# Replacements in an antibody Fv against nucleoid-associated protein E2O71_01140

The starting design was an antibody Fv modelled against the helices and nearby loops of the bacterial nucleoid-associated protein E2O71_01140. All structures and binding effects here are computed predictions, not experimental findings.

Target: MSRPPPDLTQMLQQAQELGGKLKRVQDELRHRTARATVGGGMVEVTVNGRMELVSVRINPQAVDPRDVEMLQDLVVAAVNQAMRRAQEMAQQAMQEAIGVPLGDVMGLLGSSG

Starting Fv: VH: EVQLEESGPELVKPGASVKISCKASGYSSILPGMNWLRQKPGQGLEWIGWVDGSETKYNEKFKDKATLTADTSSSIVYMHLSSLTSDDNAVYFCTRKLYSKDVTYWGEGTLLTVSS VL: DILMTQTPLSLPVSLGDQASISCRSSQSLLLYNGDNDLEWYLQKPGQSPTLLIYKASNRASGVPDRFSGSGSGTDFTLKISRVEAEDLGVYYCFQDLKFPYTFGAGTKLEVK

Here is the predicted structure of the unmutated complex.
Amino acid sequence: MSRPPPDLTQMLQQAQELGGKLKRVQDELRHRTARATVGGGMVEVTVNGRMELVSVRINPQAVDPRDVEMLQDLVVAAVNQAMRRAQEMAQQAMQEAIGVPLGDVMGLLGSSG
Amino acid sequence: EVQLEESGPELVKPGASVKISCKASGYSSILPGMNWLRQKPGQGLEWIGWVDGSETKYNEKFKDKATLTADTSSSIVYMHLSSLTSDDNAVYFCTRKLYSKDVTYWGEGTLLTVSS
Amino acid sequence: DILMTQTPLSLPVSLGDQASISCRSSQSLLLYNGDNDLEWYLQKPGQSPTLLIYKASNRASGVPDRFSGSGSGTDFTLKISRVEAEDLGVYYCFQDLKFPYTFGAGTKLEVK
């Protein structure tokens, strides 16, 4: 037999519980990291689950004053890749905590940080 | 300044293999990553894969057809296409995205013709 | 894989008309920072594709302001406010959010 639908009070309590779970996961994500390397290891970027940069490491061999554009591009590429991995990590953590795989939820949570 | 120079047109027989090259100009010996694309006559664009000095990524559709390699010291990437048939007739492009400026450089394309 | 669906596949126009091309992705292209990893290219006959729009809405250098991109998430639109003869060709949308990178099937803009 299917469950009877919850009344309005139960729906509000479930919404508050979901909000609490999301807040706890969002707080936990500050301590989870994702990392990316580009240029065969020349630039490495680490980002946390709140989309904050944690560290940038640049191999000195990637630094050439005649080609600053290359270094700029490697840094942007590494940051973008690390951010994408962090976003996926955060979405996975939300899915595991609440059982809802919603990309839209991650957009709302990212803006609160 | 980045320019992408592809090897010239190829006319080959069925069953043969071919190696297409793409040379990136620049001052650095670092190879940032290069894409390979295919466009059959009158059809759309398909992404084959990506290669840099240490990694490769493939579209699963092409994993048994294409092998991507790089020579970092000369700033050349290569695409080896095996067991050629007329289904492989296409123009093959190499590309490089410059993320710092949101621009993509394209090679002129390499025309591959497989005929008896 | 992210499927990119373009409509229409053929778009006959009269010069001076407005043209509108739709691209829909099977997954959201929206990043944490509000950008979308969606580009629009124009390929003229016998040429390599050229970039028109990056990050869904930004015109590439040298692209006339009659071209505009809009949309977010999974639904994107390219508009040409007054089609000129030099605008004829095939338009592609493209995503580089996730491997494998994928293109739409293309929209051929041609004179009626």

Numbering is sequential along each chain. Binder residues are marked VH or VL, and unmarked residues belong to the target.

CDR-H3 faced an acidic patch, where VH Arg96 formed a salt bridge with Asp73 and VH Lys101 with Glu69. CDR-H1 lay against Met70, Leu74 and neighboring loops. Across the interface, VL Tyr32 packed against Met51 and Met83, and VL Asp37 paired with Arg84.

## Design 1

VH Y27T/S100L was predicted to impair binding greatly relative to the start. VH Tyr27 had rested against Arg66, while VH Ser100 touched Asp73 and hydrogen-bonded to it through the backbone. The variant could not be placed reliably. Leucine may suit that acidic patch poorly, but the replacements were not tested separately.

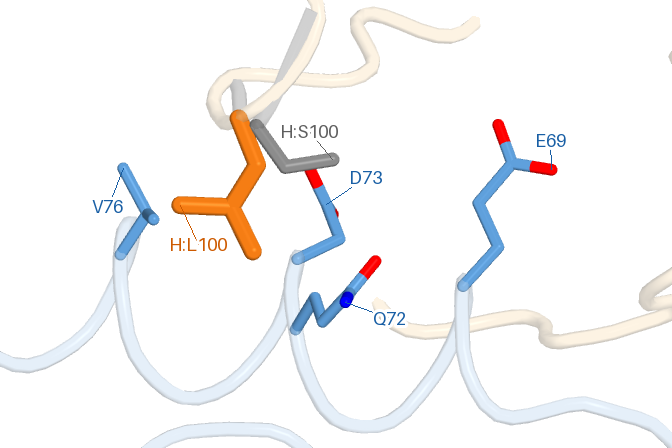
VH S100L is overlaid on the earlier pose near Glu69, Gln72, Asp73 and Val76, with the old side chain gray, the new one orange and target residues blue. Here and below, any dashes link polar atoms that lie close in one sampled model; only those that persist from model to model count as bonds in the text.

## Design 2

For VH S100H with VL L31D/K98R, the predicted effect was negative. VL Leu31 had lain against Arg84, and VL Lys98 had grazed Glu88. Aspartate offered a complementary charge to Arg84, while histidine, usually neutral, offered little to Asp73. With no dependable pose, the cause remained open.

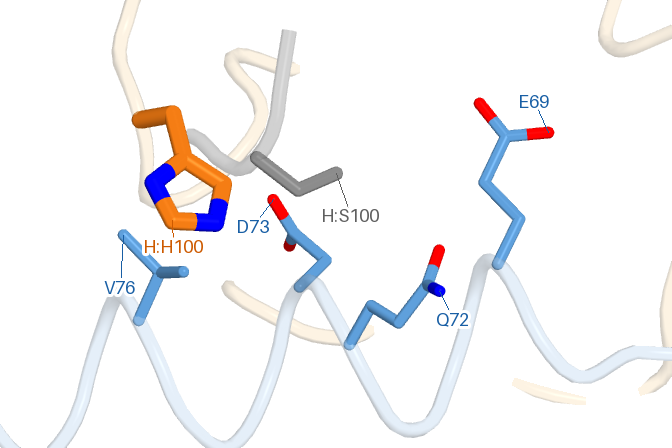
VH S100H is overlaid on the earlier pose beside Glu69, Gln72, Asp73 and Val76.

## Design 3

VH R96N with VL L30A was predicted to impair binding. Asparagine removed the charge that had paired VH Arg96 with Asp73, a plausible cost. VL Leu30 had bonded to Gln87 through its backbone, which alanine could in principle still do, but the new arrangement was uncertain.

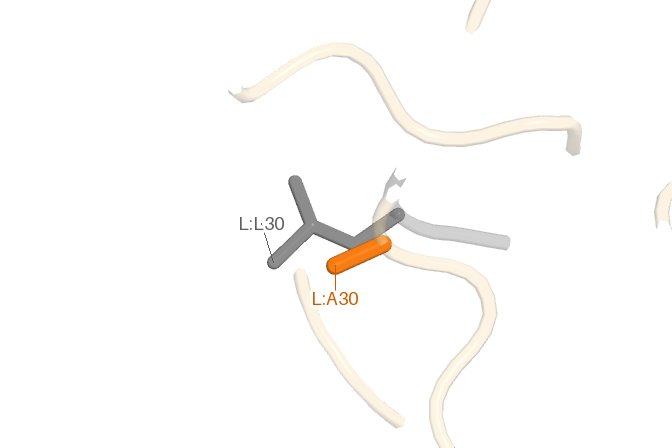
VL L30A is shown with no target residue near enough to draw.

## Design 4

The predicted effect of VH L98F with VL L31P was negative. The two leucines had contacted Asp73 and Arg84, respectively. Phenylalanine added bulk and proline constrained the backbone, so either might have disturbed its loop. No reliable complex emerged to distinguish them.

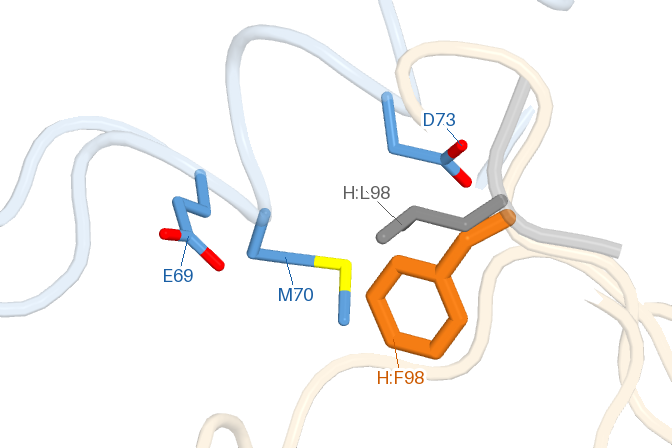
VH L98F appears with Glu69, Met70 and Asp73.

## Design 5

VH L31T/K97R had a strongly negative predicted effect. VH Leu31 had only brushed Gly39, and VH Lys97 had only brushed Asp73. Such marginal contacts did not explain why the variant lacked a credible pose. The start remained the running best.

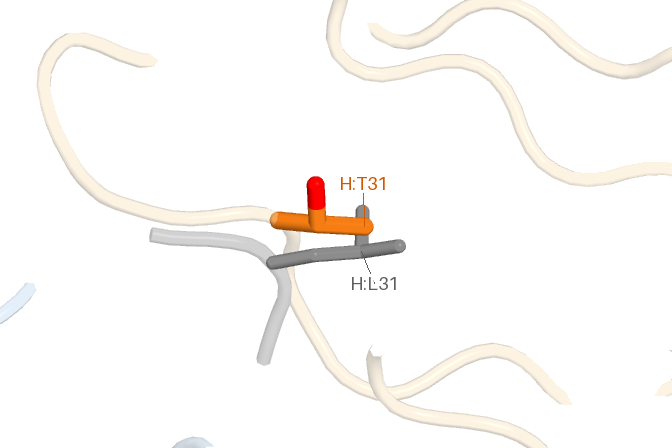
VH L31T is overlaid on the earlier pose, with no target residue within drawing range.

## Design 6

VH P32L/S100R with VL K98R was predicted to improve binding greatly, and all three replacements were carried into the new running best. Where serine had contacted Asp73, VH Arg100 formed salt bridges with both Glu69 and Asp73 and lay along Gln72 and Val76. Its length and charge appeared well matched to this acidic helix face.

VH Leu32 packed against Leu74, whereas proline had met Met70. VL Arg98 settled against Glu88 and hydrogen-bonded to Gln91. Elsewhere, VH Leu31 gained a backbone hydrogen bond with Gly39, while VH Arg96 lost its salt bridge and VH Ile30 left Met42 and Ala62. No replacement could be credited alone, and VL K98R had also appeared in design 2.

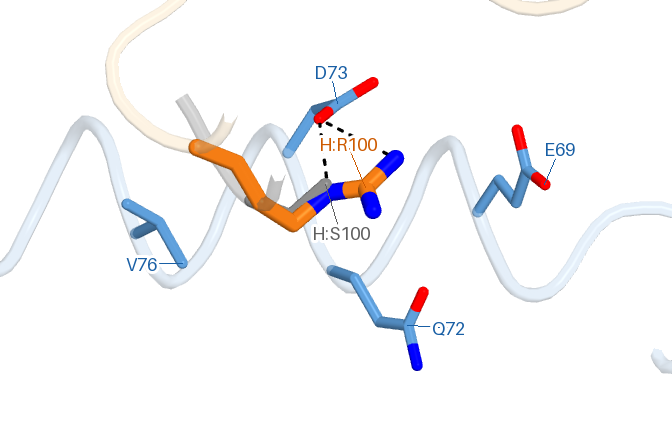
VH S100R is shown among Glu69, Gln72, Asp73 and Val76.

## Design 7

VH E55D with VL L31F had a positive predicted effect and became the running best. The shorter VH Asp55 kept the salt bridge to Arg85 in CDR-H2. VL Phe31 extended leucine's contact with Arg84 to Met83, and VL Phe99 gained contact with Gln81, although VH Ser54 left Gly40. The added packing may have helped, but it was not isolated.

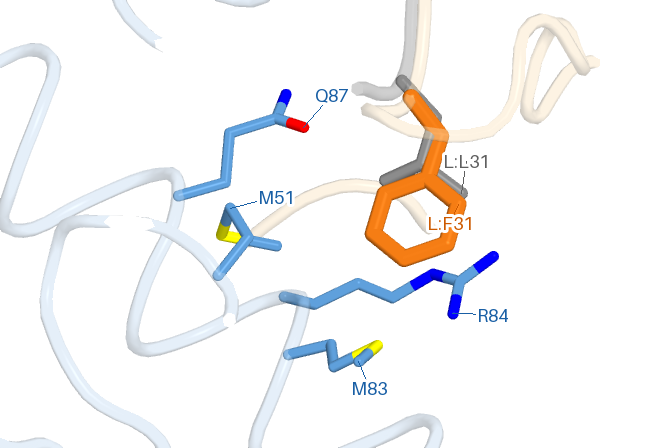
VL L31F is shown with Met51, Met83, Arg84 and Gln87.

## Design 8

VH Y27I with VL F31W was predicted to impair binding severely against the running best. VH Tyr27 had by then been hydrogen-bonding to Asp67 and touching Glu69, and isoleucine lacked its hydroxyl. Tryptophan may have been too large for the space beside Met83 and Arg84, though no trustworthy pose was available to check.

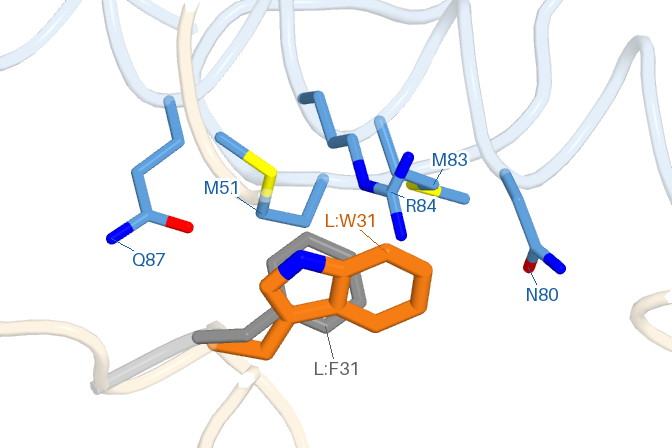
VL F31W appears beside Met51, Asn80, Met83, Arg84 and Gln87.

## Design 9

The predicted effect of VH Y27W with VL F31Y/L97W was strongly negative. VH Trp27 made no persistent target contact, and VL Phe99 left Gln81. Yet VL Tyr31 kept phenylalanine's packing and added a hydrogen bond to the Asn80 backbone. VL Trp97 lay against Arg84 and Gln87, which leucine had only skimmed, and its backbone bonded to Arg84. The contacts did not account for so large a decline.

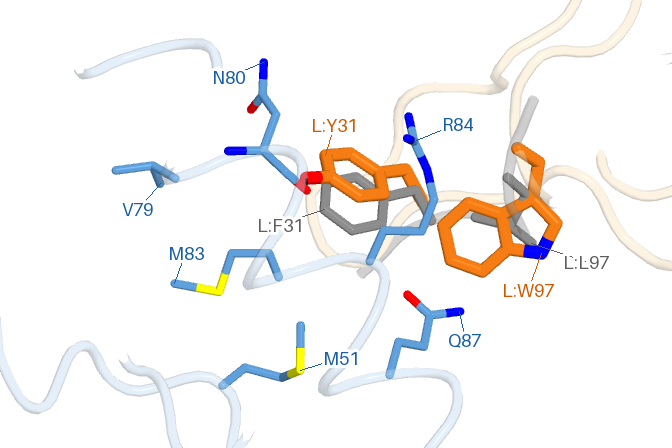
VL F31Y/L97W is shown with Met51, Val79, Asn80, Met83, Arg84 and Gln87.

## Design 10

VH Y27N with VL F31A left predicted binding essentially unchanged and was not adopted. VH Asn27 lost the bond to Asp67 and only grazed Glu69, while VL Ala31 gave up the Met83 packing and hardly reached Arg84 or Gln87. VH Ile30 gained contact with Leu74 as VH Leu31 withdrew from it and Met70. Neither aromatic ring therefore seemed essential, and losing the VH Tyr27 contacts was unlikely to explain the earlier declines alone.

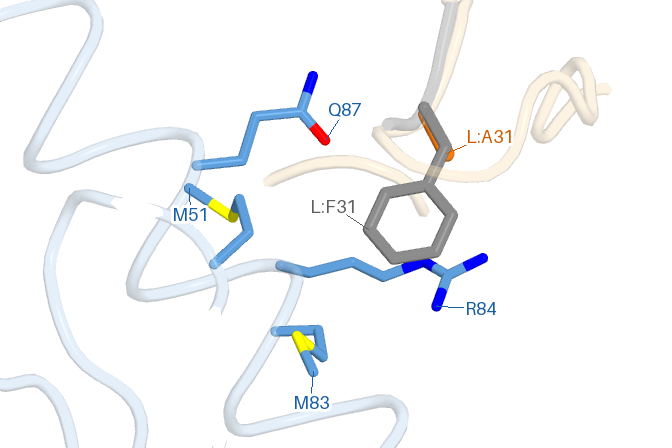
VL F31A appears with Met51, Met83, Arg84 and Gln87.

## Design 11

VH W50Y with VL Y32R/D96Q was predicted to impair binding substantially. VH Tyr50 hydrogen-bonded to Gln81, where tryptophan had only brushed Arg85. VL Arg32 preserved the Met51 contact and backbone bond to Gln87, and VL Gln96 bonded to Arg84 through its backbone. VL Phe31 gained Gln87, while VL Phe99 lost Gln81. These contacts offered little explanation, but adding a positive charge and removing a negative one near Arg84 may have been costly.

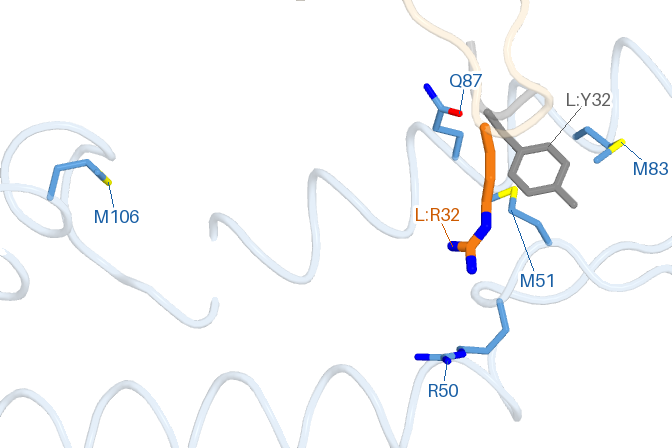
VL Y32R is shown with Arg50, Met51, Met83, Gln87 and Met106.

## Design 12

VH D52T/R100N produced a large negative predicted effect and no convincing pose. VH Asp52 had touched Val38 and hydrogen-bonded to the backbone of Gly39 and Gly40, which threonine might not reproduce. Short, neutral asparagine could not replace the salt bridges from VH Arg100 to Glu69 and Asp73. Either loss could have mattered.

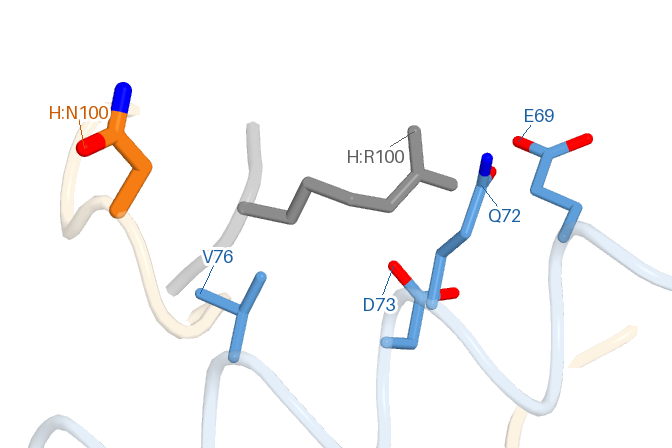
VH R100N is overlaid on the earlier pose near Glu69, Gln72, Asp73 and Val76.

## Design 13

VH Y99E with VL Y101D was predicted to improve binding and became the running best. VH Glu99 traded tyrosine's Ala77 contact and Gln81 hydrogen bond for a salt bridge with Arg84 and a hydrogen bond to Asn80. VL Asp101 also gave up a bond to Gln81 and made no lasting target contact. The VL Asp96 backbone bonded to Arg84, while VH Lys97 came near that like charge. Extra negative charge plausibly suited this basic region, though the replacements' shares were unknown.

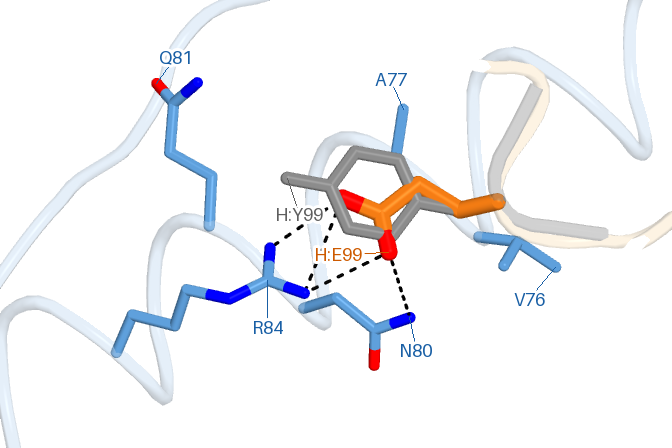
VH Y99E is shown with Val76, Ala77, Asn80, Gln81 and Arg84.

## Design 14

VH D52I with VL Y32I/R98H was predicted to impair binding sharply. Isoleucine could not make the side-chain hydrogen bonds available to VH Asp52 at the glycine loop. The design also removed the VL Tyr32 ring from Met51 and Met83, and the arginine that paired with Glu88. Without a reliable pose, these costs could not be separated.

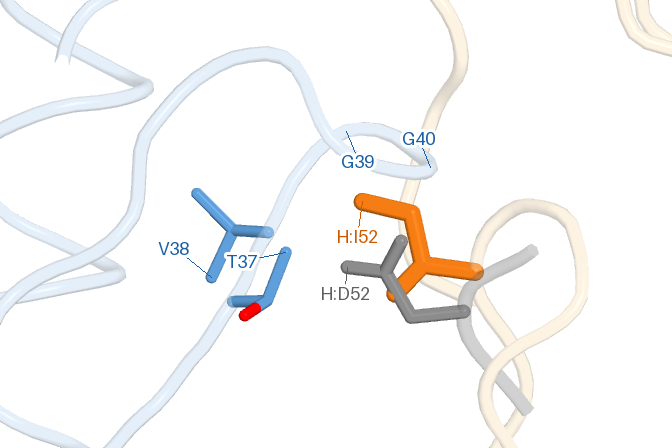
VH D52I is overlaid on the earlier pose beside Thr37, Val38, Gly39 and Gly40.

## The final design and what the target favors

Design 13 was the overall best, carrying VH P32L/E55D/Y99E/S100R and VL L31F/K98R/Y101D. Its interface was modelled with confidence, and its predicted binding was far better than the start's.

Final Fv: VH: EVQLEESGPELVKPGASVKISCKASGYSSILLGMNWLRQKPGQGLEWIGWVDGSDTKYNEKFKDKATLTADTSSSIVYMHLSSLTSDDNAVYFCTRKLERKDVTYWGEGTLLTVSS VL: DILMTQTPLSLPVSLGDQASISCRSSQSLLFYNGDNDLEWYLQKPGQSPTLLIYKASNRASGVPDRFSGSGSGTDFTLKISRVEAEDLGVYYCFQDLRFPDTFGAGTKLEVK

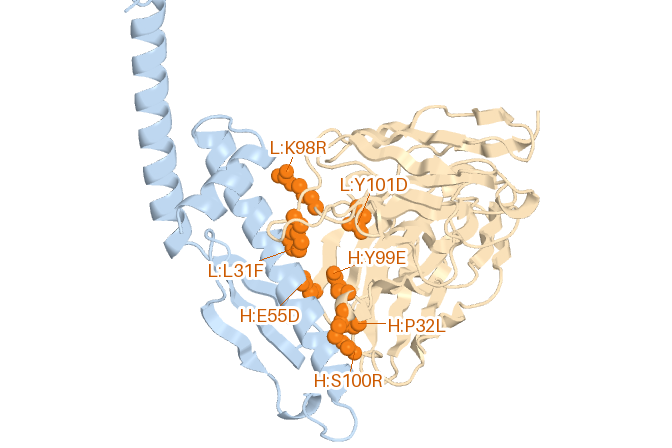
The final complex shows the target in pale blue, the binder in pale orange and side chains differing from the start as orange spheres.

The predictions favored matching charges along the target's helices. VH Arg100 and VH Lys101 served the acidic Glu69/Asp73 patch, and VL Arg98 met Glu88. The basic region took acids, with VH Glu99 and VL Asp37 at Arg84 and VH Asp55 at Arg85. VH Asp52 held the glycine loop. Nonpolar contact came from VH Leu31 and VH Leu32 around Met70 and Leu74, and from VL Phe31 and VL Tyr32 around Met51 and Met83, although alanine was tolerated at VL 31 in one combination.

Because every design combined replacements, the cautions are tentative. The predictions favored avoiding leucine, histidine or asparagine at VH 100, loss of the acid at VH 52, rings larger than phenylalanine at VL 31, and extra positive charge near Arg84 and Arg85, where VH Lys97 and VH Lys57 already sat.